Interviewer: What is the target?

Designer: A PknH-like extracellular domain-containing protein from an unclassified Mycobacterium, possibly just one domain of it.

Interviewer: The target sequence is MATINSIEGTTDIGPPPGDNGKDDYAYSGVSTDRPECSEVHTPALDSELDNSGWIGVRTQSLQDRDGARHRNHSAAIYFATAKATNDFAAKQAQAWPKCSGATLHLTERGHPSSIWTAGTVTNHDGMLSITNTQEGGGGWQCQRALAARNNIVIDVRSCGENRTDQAITIATKMAERVTTR

The starting minibinder, 66 residues long, is SEEEIRERLRELFERIDENPDDDEAWEEFEEIVRSTPLETLERIADKADDEDFRDFIIQMILLSLL

A model of the two together, with the target as the first chain:
Amino acid sequence: MATINSIEGTTDIGPPPGDNGKDDYAYSGVSTDRPECSEVHTPALDSELDNSGWIGVRTQSLQDRDGARHRNHSAAIYFATAKATNDFAAKQAQAWPKCSGATLHLTERGHPSSIWTAGTVTNHDGMLSITNTQEGGGGWQCQRALAARNNIVIDVRSCGENRTDQAITIATKMAERVTTR
Amino acid sequence: SEEEIRERLRELFERIDENPDDDEAWEEFEEIVRSTPLETLERIADKADDEDFRDFIIQMILLSLL
Repeated sequence: MATINSIEGTTDIGPPPGDNGKDDYAYSGVSTDRPECSEVHTPALDSELDNSGWIGVRTQSLQDRDGARHRNHSAAIYFATAKATNDFAAKQAQAWPKCSGATLHLTERGHPSSIWTAGTVTNHDGMLSITNTQEGGGGWQCQRALAARNNIVIDVRSCGENRTDQAITIATKMAERVTTR
Repeated sequence: SEEEIRERLRELFERIDENPDDDEAWEEFEEIVRSTPLETLERIADKADDEDFRDFIIQMILLSLL
């Protein structure tokens, strides 16, 4: 929490009201009108984890009070082998660029439908990232950052206005915990 | 040693399984996870005979990264 607040330049990011923000299951109930691009928006999506060799996940959701300025979703996913981990990351690195520039009509269970433009993918030192922009959202963006280290995938989504490197920074700090421990 | 860590984690897991409100067991388990090299915890999980124990270690590893 303190680290996320520092990265976002604020002091009011914490768990959602009435919730500690932590779960041990993958995200679900997300689809787009381009099914091959559904994973571009949502970290740790169950349909992408199927048959990947994953065996455990923990997620953390953090936001400002009403979620209007900052929403962060972090996931750590444990795989049976480093090979399975690397294969999952490689699959994402091949898939996300095929969605760049596309307009995606996103449906999420329990939320209004939304429209997103997928941005340009970067991959620097195995840190895969994309920033997606909500159509009509007044500058609202969600940045994804994903990296494989050992048997673990770090998968982050940081949403807010004018994303630059927030998700990349968060994911880098999490990945450092994997490699320095 | 790795064996000492494995034995202690197993004892703590059994205490937590019997009483999920055993705050002392939770605190010690979490401290061992934070203070043990990740590669050692991974080996303990890989060698676990009990799937519930293995899965618990994996979940605690993942929680420590968030």

Where is the site?

Designer: It spans target strands carrying Arg58, Ala76 and Tyr78, a helix carrying Met174, Arg177 and Val178, and nearby loops. Every structure here is a model, so every effect on binding is a prediction.

Interviewer: Binder Gln59, in helix 4, hydrogen-bonds to target Arg58 and the Val57 backbone. Would Gln59Phe strengthen binding?

Designer: No, it is predicted to weaken greatly. Phenylalanine rests against target Arg58 but makes neither bond, and binder Leu66 loses its backbone bond to target Arg177. A rigid ring may fit poorly here.

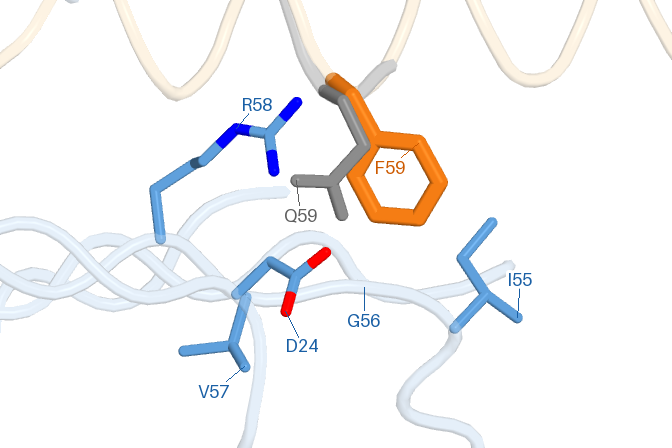
Gln59Phe near target Val57 and Arg58, with the old side chain gray, the new one orange and target residues blue. The close-ups each come from a single predicted structure, whose polar contacts are dashed; only those that persist from model to model count as bonds in the text.

Interviewer: Is Gln59Tyr, replacing the same hydrogen-bonding residue, a stronger binder?

Designer: No, it is predicted to be weaker, though less drastically. Tyrosine also lies against target Arg58 without those bonds, again suggesting an awkward ring.

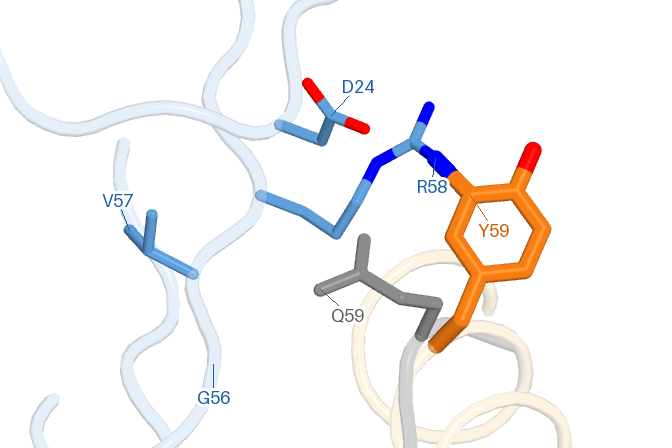
Gln59Tyr near target Asp24, Val57 and Arg58.

Interviewer: Binder Leu65, ending helix 4, contacts target Ile152, Arg177 and Val178. How would affinity compare with Leu65Trp?

Designer: Predicted affinity is far lower, with no reliable docking. Tryptophan is probably too large for that space.

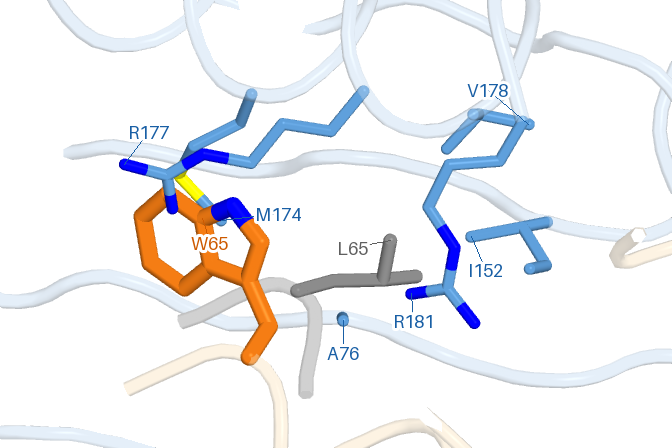
Leu65Trp overlaid on the earlier pose, near target Ile152, Arg177 and Val178.

Interviewer: Would Leu65Gln, in that same spot, change binding?

Designer: Yes, modelled binding is much weaker, and the placement is again uncertain. Glutamine is near leucine's size, so its polarity likely clashes with these greasy surroundings.

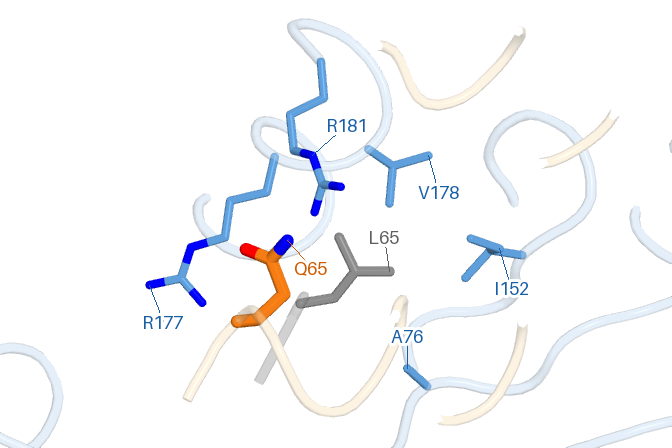
Leu65Gln overlaid on the earlier pose, near target Ile152 and Val178.

Interviewer: Binder Leu38, in helix 3, touches target Val178 and Arg181. Binder Leu63 touches target Lys22, and binder Ser64 bonds to target Arg181. Would Leu38Trp, Leu63Trp, Ser64Gln and Leu65Pro together strengthen binding?

Designer: No, it is expected to weaken sharply, with no clear pose. Proline could distort the helix, but no mutation is isolated.

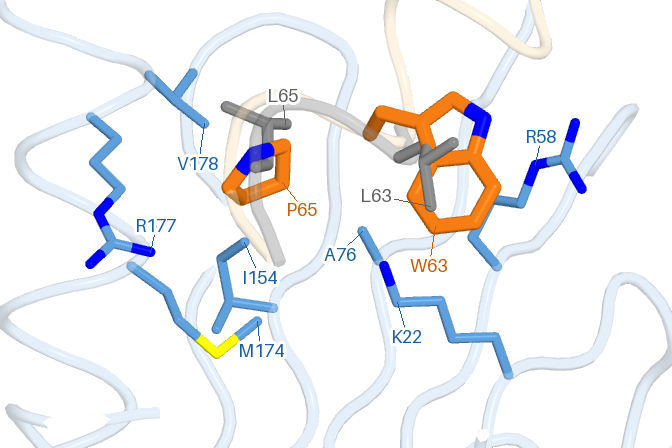
Leu65Pro and Leu63Trp near target Lys22, Arg58 and Val178.

Interviewer: Is Leu63Glu alone, changing the residue against target Lys22, a stronger binder?

Designer: Yes, it is predicted to be stronger, and it becomes the incumbent, our best so far. Glutamate keeps that contact and forms salt bridges with target Lys22 and Arg58. Charge pairing apparently outweighs the loss of binder Gln59's bond to that arginine.

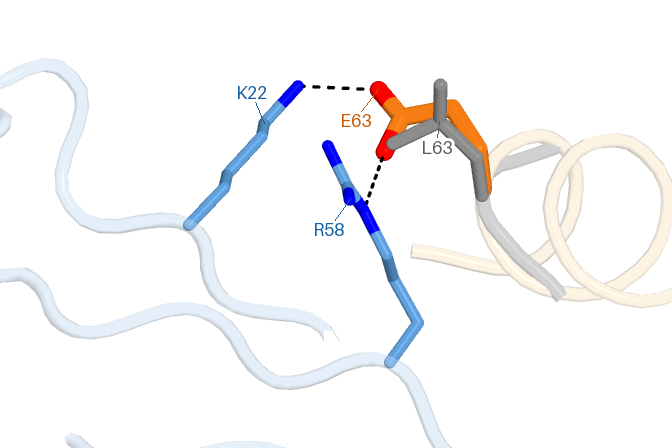
Leu63Glu near target Lys22 and Arg58.

Interviewer: Imagine Leu38Ala, Leu41Trp, Glu42Ile and Ile61Val on the incumbent. Binder Leu38 meets the target helix, Glu42 rests on target Tyr78, and the other two only graze the target. How would affinity compare?

Designer: Predicted affinity is lower. Binder Ile42 adds contacts with target Asn150 and Asn151, but binder Val33 and Ser64 lose their bonds to target Arg181, and binder Leu66 its bond to target Arg177. Those losses may explain it.

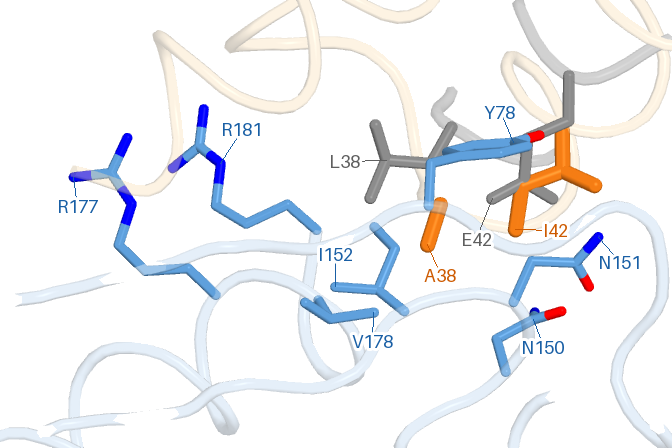
Glu42Ile and Leu38Ala near target Tyr78, Asn150 and Arg181.

Interviewer: Binder Val33, in helix 2, bonds through its backbone to target Arg181, and binder Gln59 still bonds to target Val57. Would Val33Glu, Leu38Asp, Gln59Asn and Ile61Trp alter binding?

Designer: Yes, computed binding is far weaker, with no dependable pose. Charge beside target Val178 or bulk at binder position 61 could be responsible.

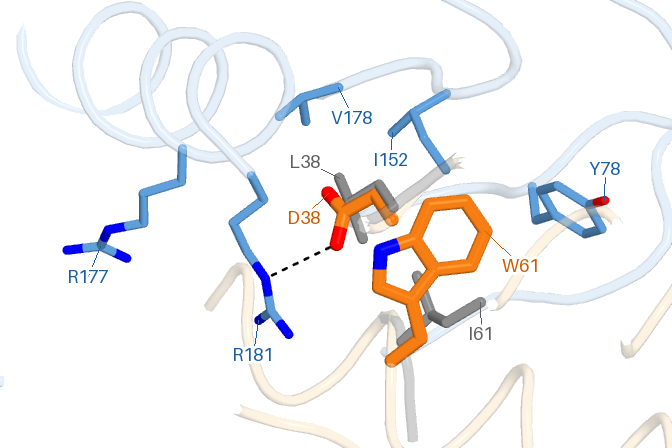
Leu38Asp and Ile61Trp near target Tyr78, Ile152 and Val178.

Interviewer: Binder Thr36, in a loop, brushes target Arg181, while binder Glu42, Gln59 and Leu65 sit as before. Would Thr36Ser, Glu42Asn, Gln59Leu and Leu65Val strengthen binding?

Designer: Yes, the predicted gain is large, and this candidate becomes the incumbent. Binder Asn42 hydrogen-bonds to target Tyr78 and Asn151, binder Leu59 leans on target Arg58, and binder Val65 nestles against target Ala76, Met174 and Val178. Binder Leu38 and Glu39 now engage target Asn150. A snugger fit and new polar bonds may both help, though credit can't be divided. Evidently the glutamine's bond is dispensable in this combination.

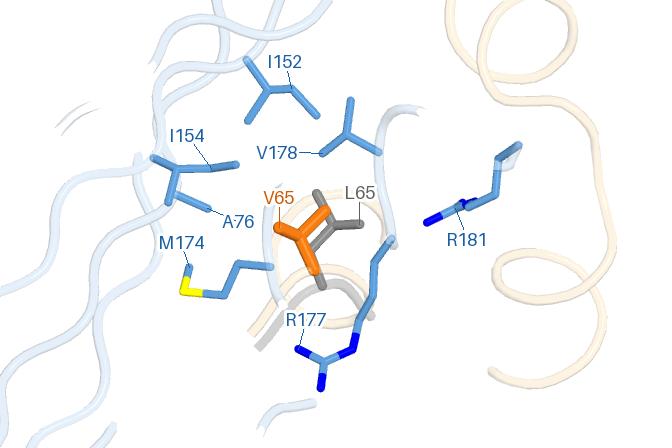
Leu65Val near target Ala76, Met174 and Val178.

Interviewer: Binder Ser64 hydrogen-bonds to target Arg181. Is Ser64Glu a stronger binder?

Designer: No, it is predicted to bind about as well, so the incumbent stays. Glutamate only skims target Arg177 and Arg181. Nearby opposite charges don't guarantee a salt bridge.

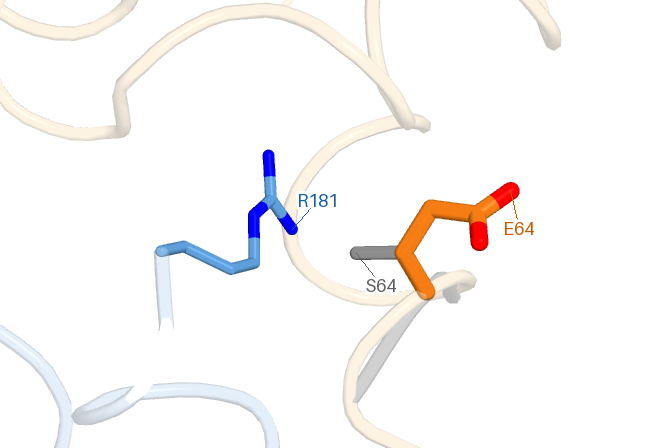
Ser64Glu near target Arg181.

Interviewer: Binder Leu62, in helix 4, covers target Val57, Arg58 and Ala76 through Tyr78. The binder's terminal Leu66 touches target Arg58, Thr59, Ser74 and Ala75. How would affinity compare with Leu62Val and Leu66Glu, plus Leu38Tyr and Glu39Asn at the target Asn150 contact?

Designer: Expected affinity is far lower, and no trustworthy pose emerges. Disturbing several contacts together may be too much.

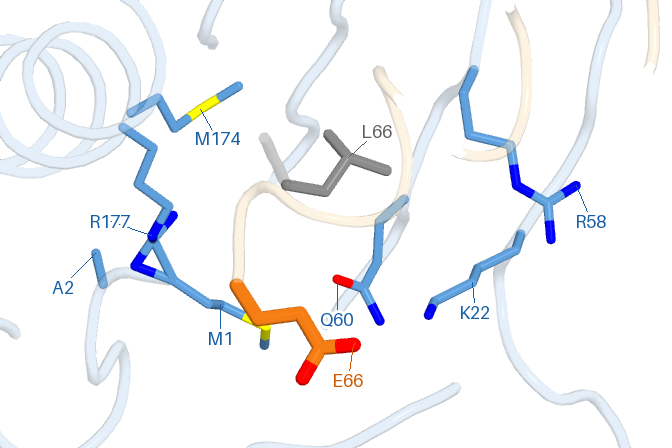
Leu66Glu overlaid on the earlier pose, near target Arg58, Gln60 and Arg177.

Interviewer: Binder Asp46, Asp49 and Asp52 make no lasting target contact, unlike Leu62 on the strands. Would Asp46Ala, Asp49Glu, Asp52Gly and Leu62Ala change binding?

Designer: No, predicted binding is essentially unchanged, and the incumbent stays. Binder Ala62 keeps only target Arg58 and Ala76, while binder Leu59 gains target Asp24. The leucine's broad contact seems less necessary than it looks, unless the other mutations compensate.

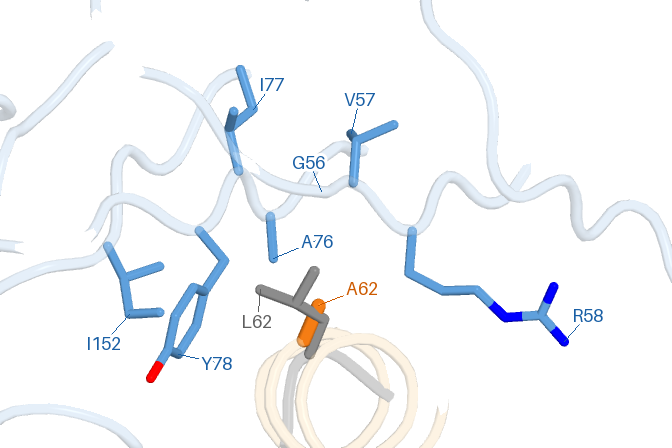
Leu62Ala near target Arg58, Ala76 and Tyr78.

Interviewer: Binder Arg34, in helix 2, grazes target Arg181. Would Arg34Ala strengthen binding?

Designer: No, modelled binding stays about the same, so it isn't kept. Alanine is equally peripheral, suggesting this side chain contributes little.

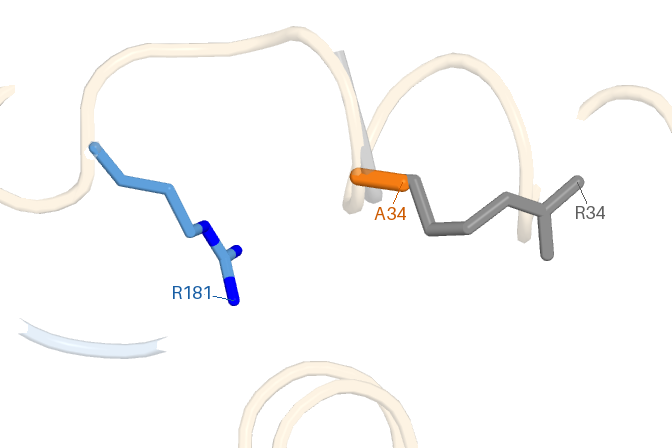
Arg34Ala near target Arg181.

Interviewer: Binder Ile58 rests on target Tyr78, and binder Leu59, Leu62 and Leu66 line the strands. Is the candidate with Ile58Tyr, Leu59Met, Leu62Tyr and Leu66Glu stronger?

Designer: No, it is predicted to be much weaker, without a convincing pose. The rings may crowd the strands. Both candidates carrying Leu66Glu fare badly, which is suggestive but doesn't isolate it.

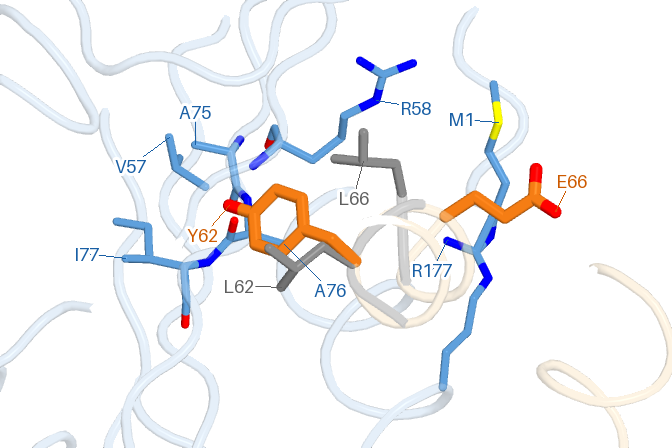
Leu62Tyr and Leu66Glu overlaid on the earlier pose, near target Arg58, Ala76 and Arg177.

Interviewer: Imagine Arg34Phe, Glu39Leu, Ile58Asn and Leu59Tyr, replacing residues at target Arg181, Asn150, Tyr78 and Arg58, respectively. How would affinity compare?

Designer: Computed affinity is far lower. Binder Tyr59 hydrogen-bonds to target Arg58, but binder Leu38 and Leu39 disengage from target Asn150, and binder Asn42 loses its bond to target Asn151. Loosening that loop's contacts plausibly costs more than the new bond supplies.

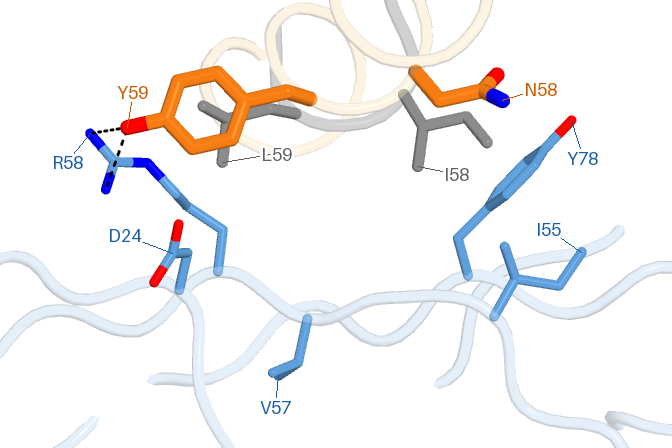
Leu59Tyr and Ile58Asn near target Asp24, Arg58 and Tyr78.

Interviewer: Binder Val65 sits among target Ala76, Met174 and Val178. Would Val65Ala change binding?

Designer: Yes, it is predicted to bind more weakly. The backbone bond to target Arg177 survives, but those side-chain contacts vanish. Alanine probably underfills the pocket.

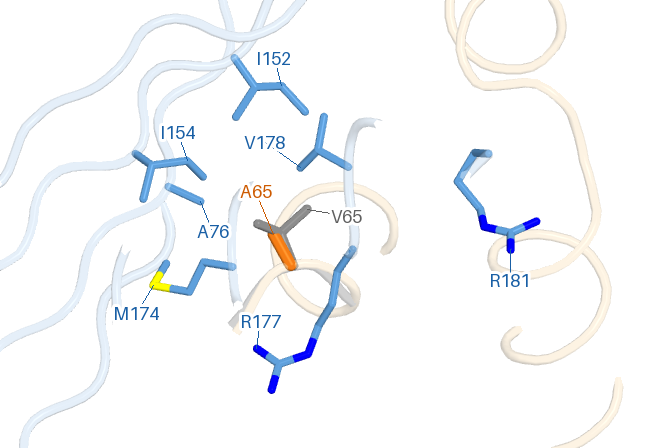
Val65Ala near target Ala76, Met174 and Val178.

Interviewer: Binder Val33 and Pro37 lie by target Arg181, binder Ile58 on target Tyr78, and binder Val65 in that pocket. Would Val33Asp, Pro37Tyr, Ile58Trp and Val65Phe strengthen binding?

Designer: No, it is predicted to weaken greatly. The binder shifts, and although its Trp58 reaches more of the target, the bonds from binder positions 33, 39, 42 and 65 to target Arg181, Asn150, Tyr78 and Arg177 disappear. The larger rings may force that move.

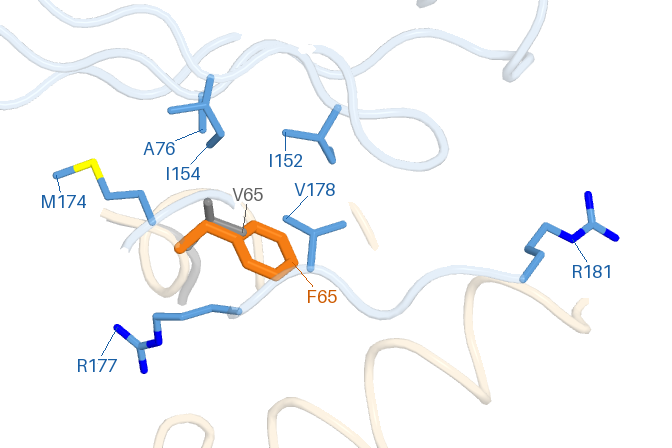
Val65Phe near target Ile152, Arg177 and Val178.

Interviewer: Which design is best overall?

Designer: The one carrying Thr36Ser, Glu42Asn, Gln59Leu, Leu63Glu and Leu65Val. It is predicted to bind far better than the start, with a confidently modelled interface.

Its sequence is SEEEIRERLRELFERIDENPDDDEAWEEFEEIVRSSPLETLNRIADKADDEDFRDFIILMILESVL

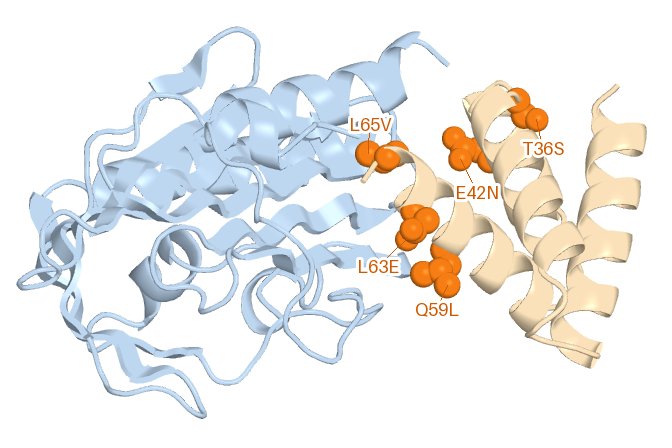
The final complex, with the target pale blue, the binder pale orange and side chains that differ from the start as orange spheres.

Interviewer: What does this target want from a binder?

Designer: The predictions favor a compact hydrophobic side chain at binder position 65, against target Ala76, Met174 and Val178. Valine suits it, while alanine seems too small, tryptophan too large and glutamine too polar. They also favor glutamate at binder position 63, pairing with target Lys22 and Arg58.

With less certainty, since these weren't changed alone, they favor polar binder residues at 39 and 42 facing target Asn150, Asn151 and Tyr78, and aliphatic ones at 58, 59 and 66 along the strands. Binder positions 34 and 64 look tolerant, and 62 may accept alanine. Avoid aromatic rings at binder positions 59 and 65, and be wary of crowding helix 4 or putting an acid at 66.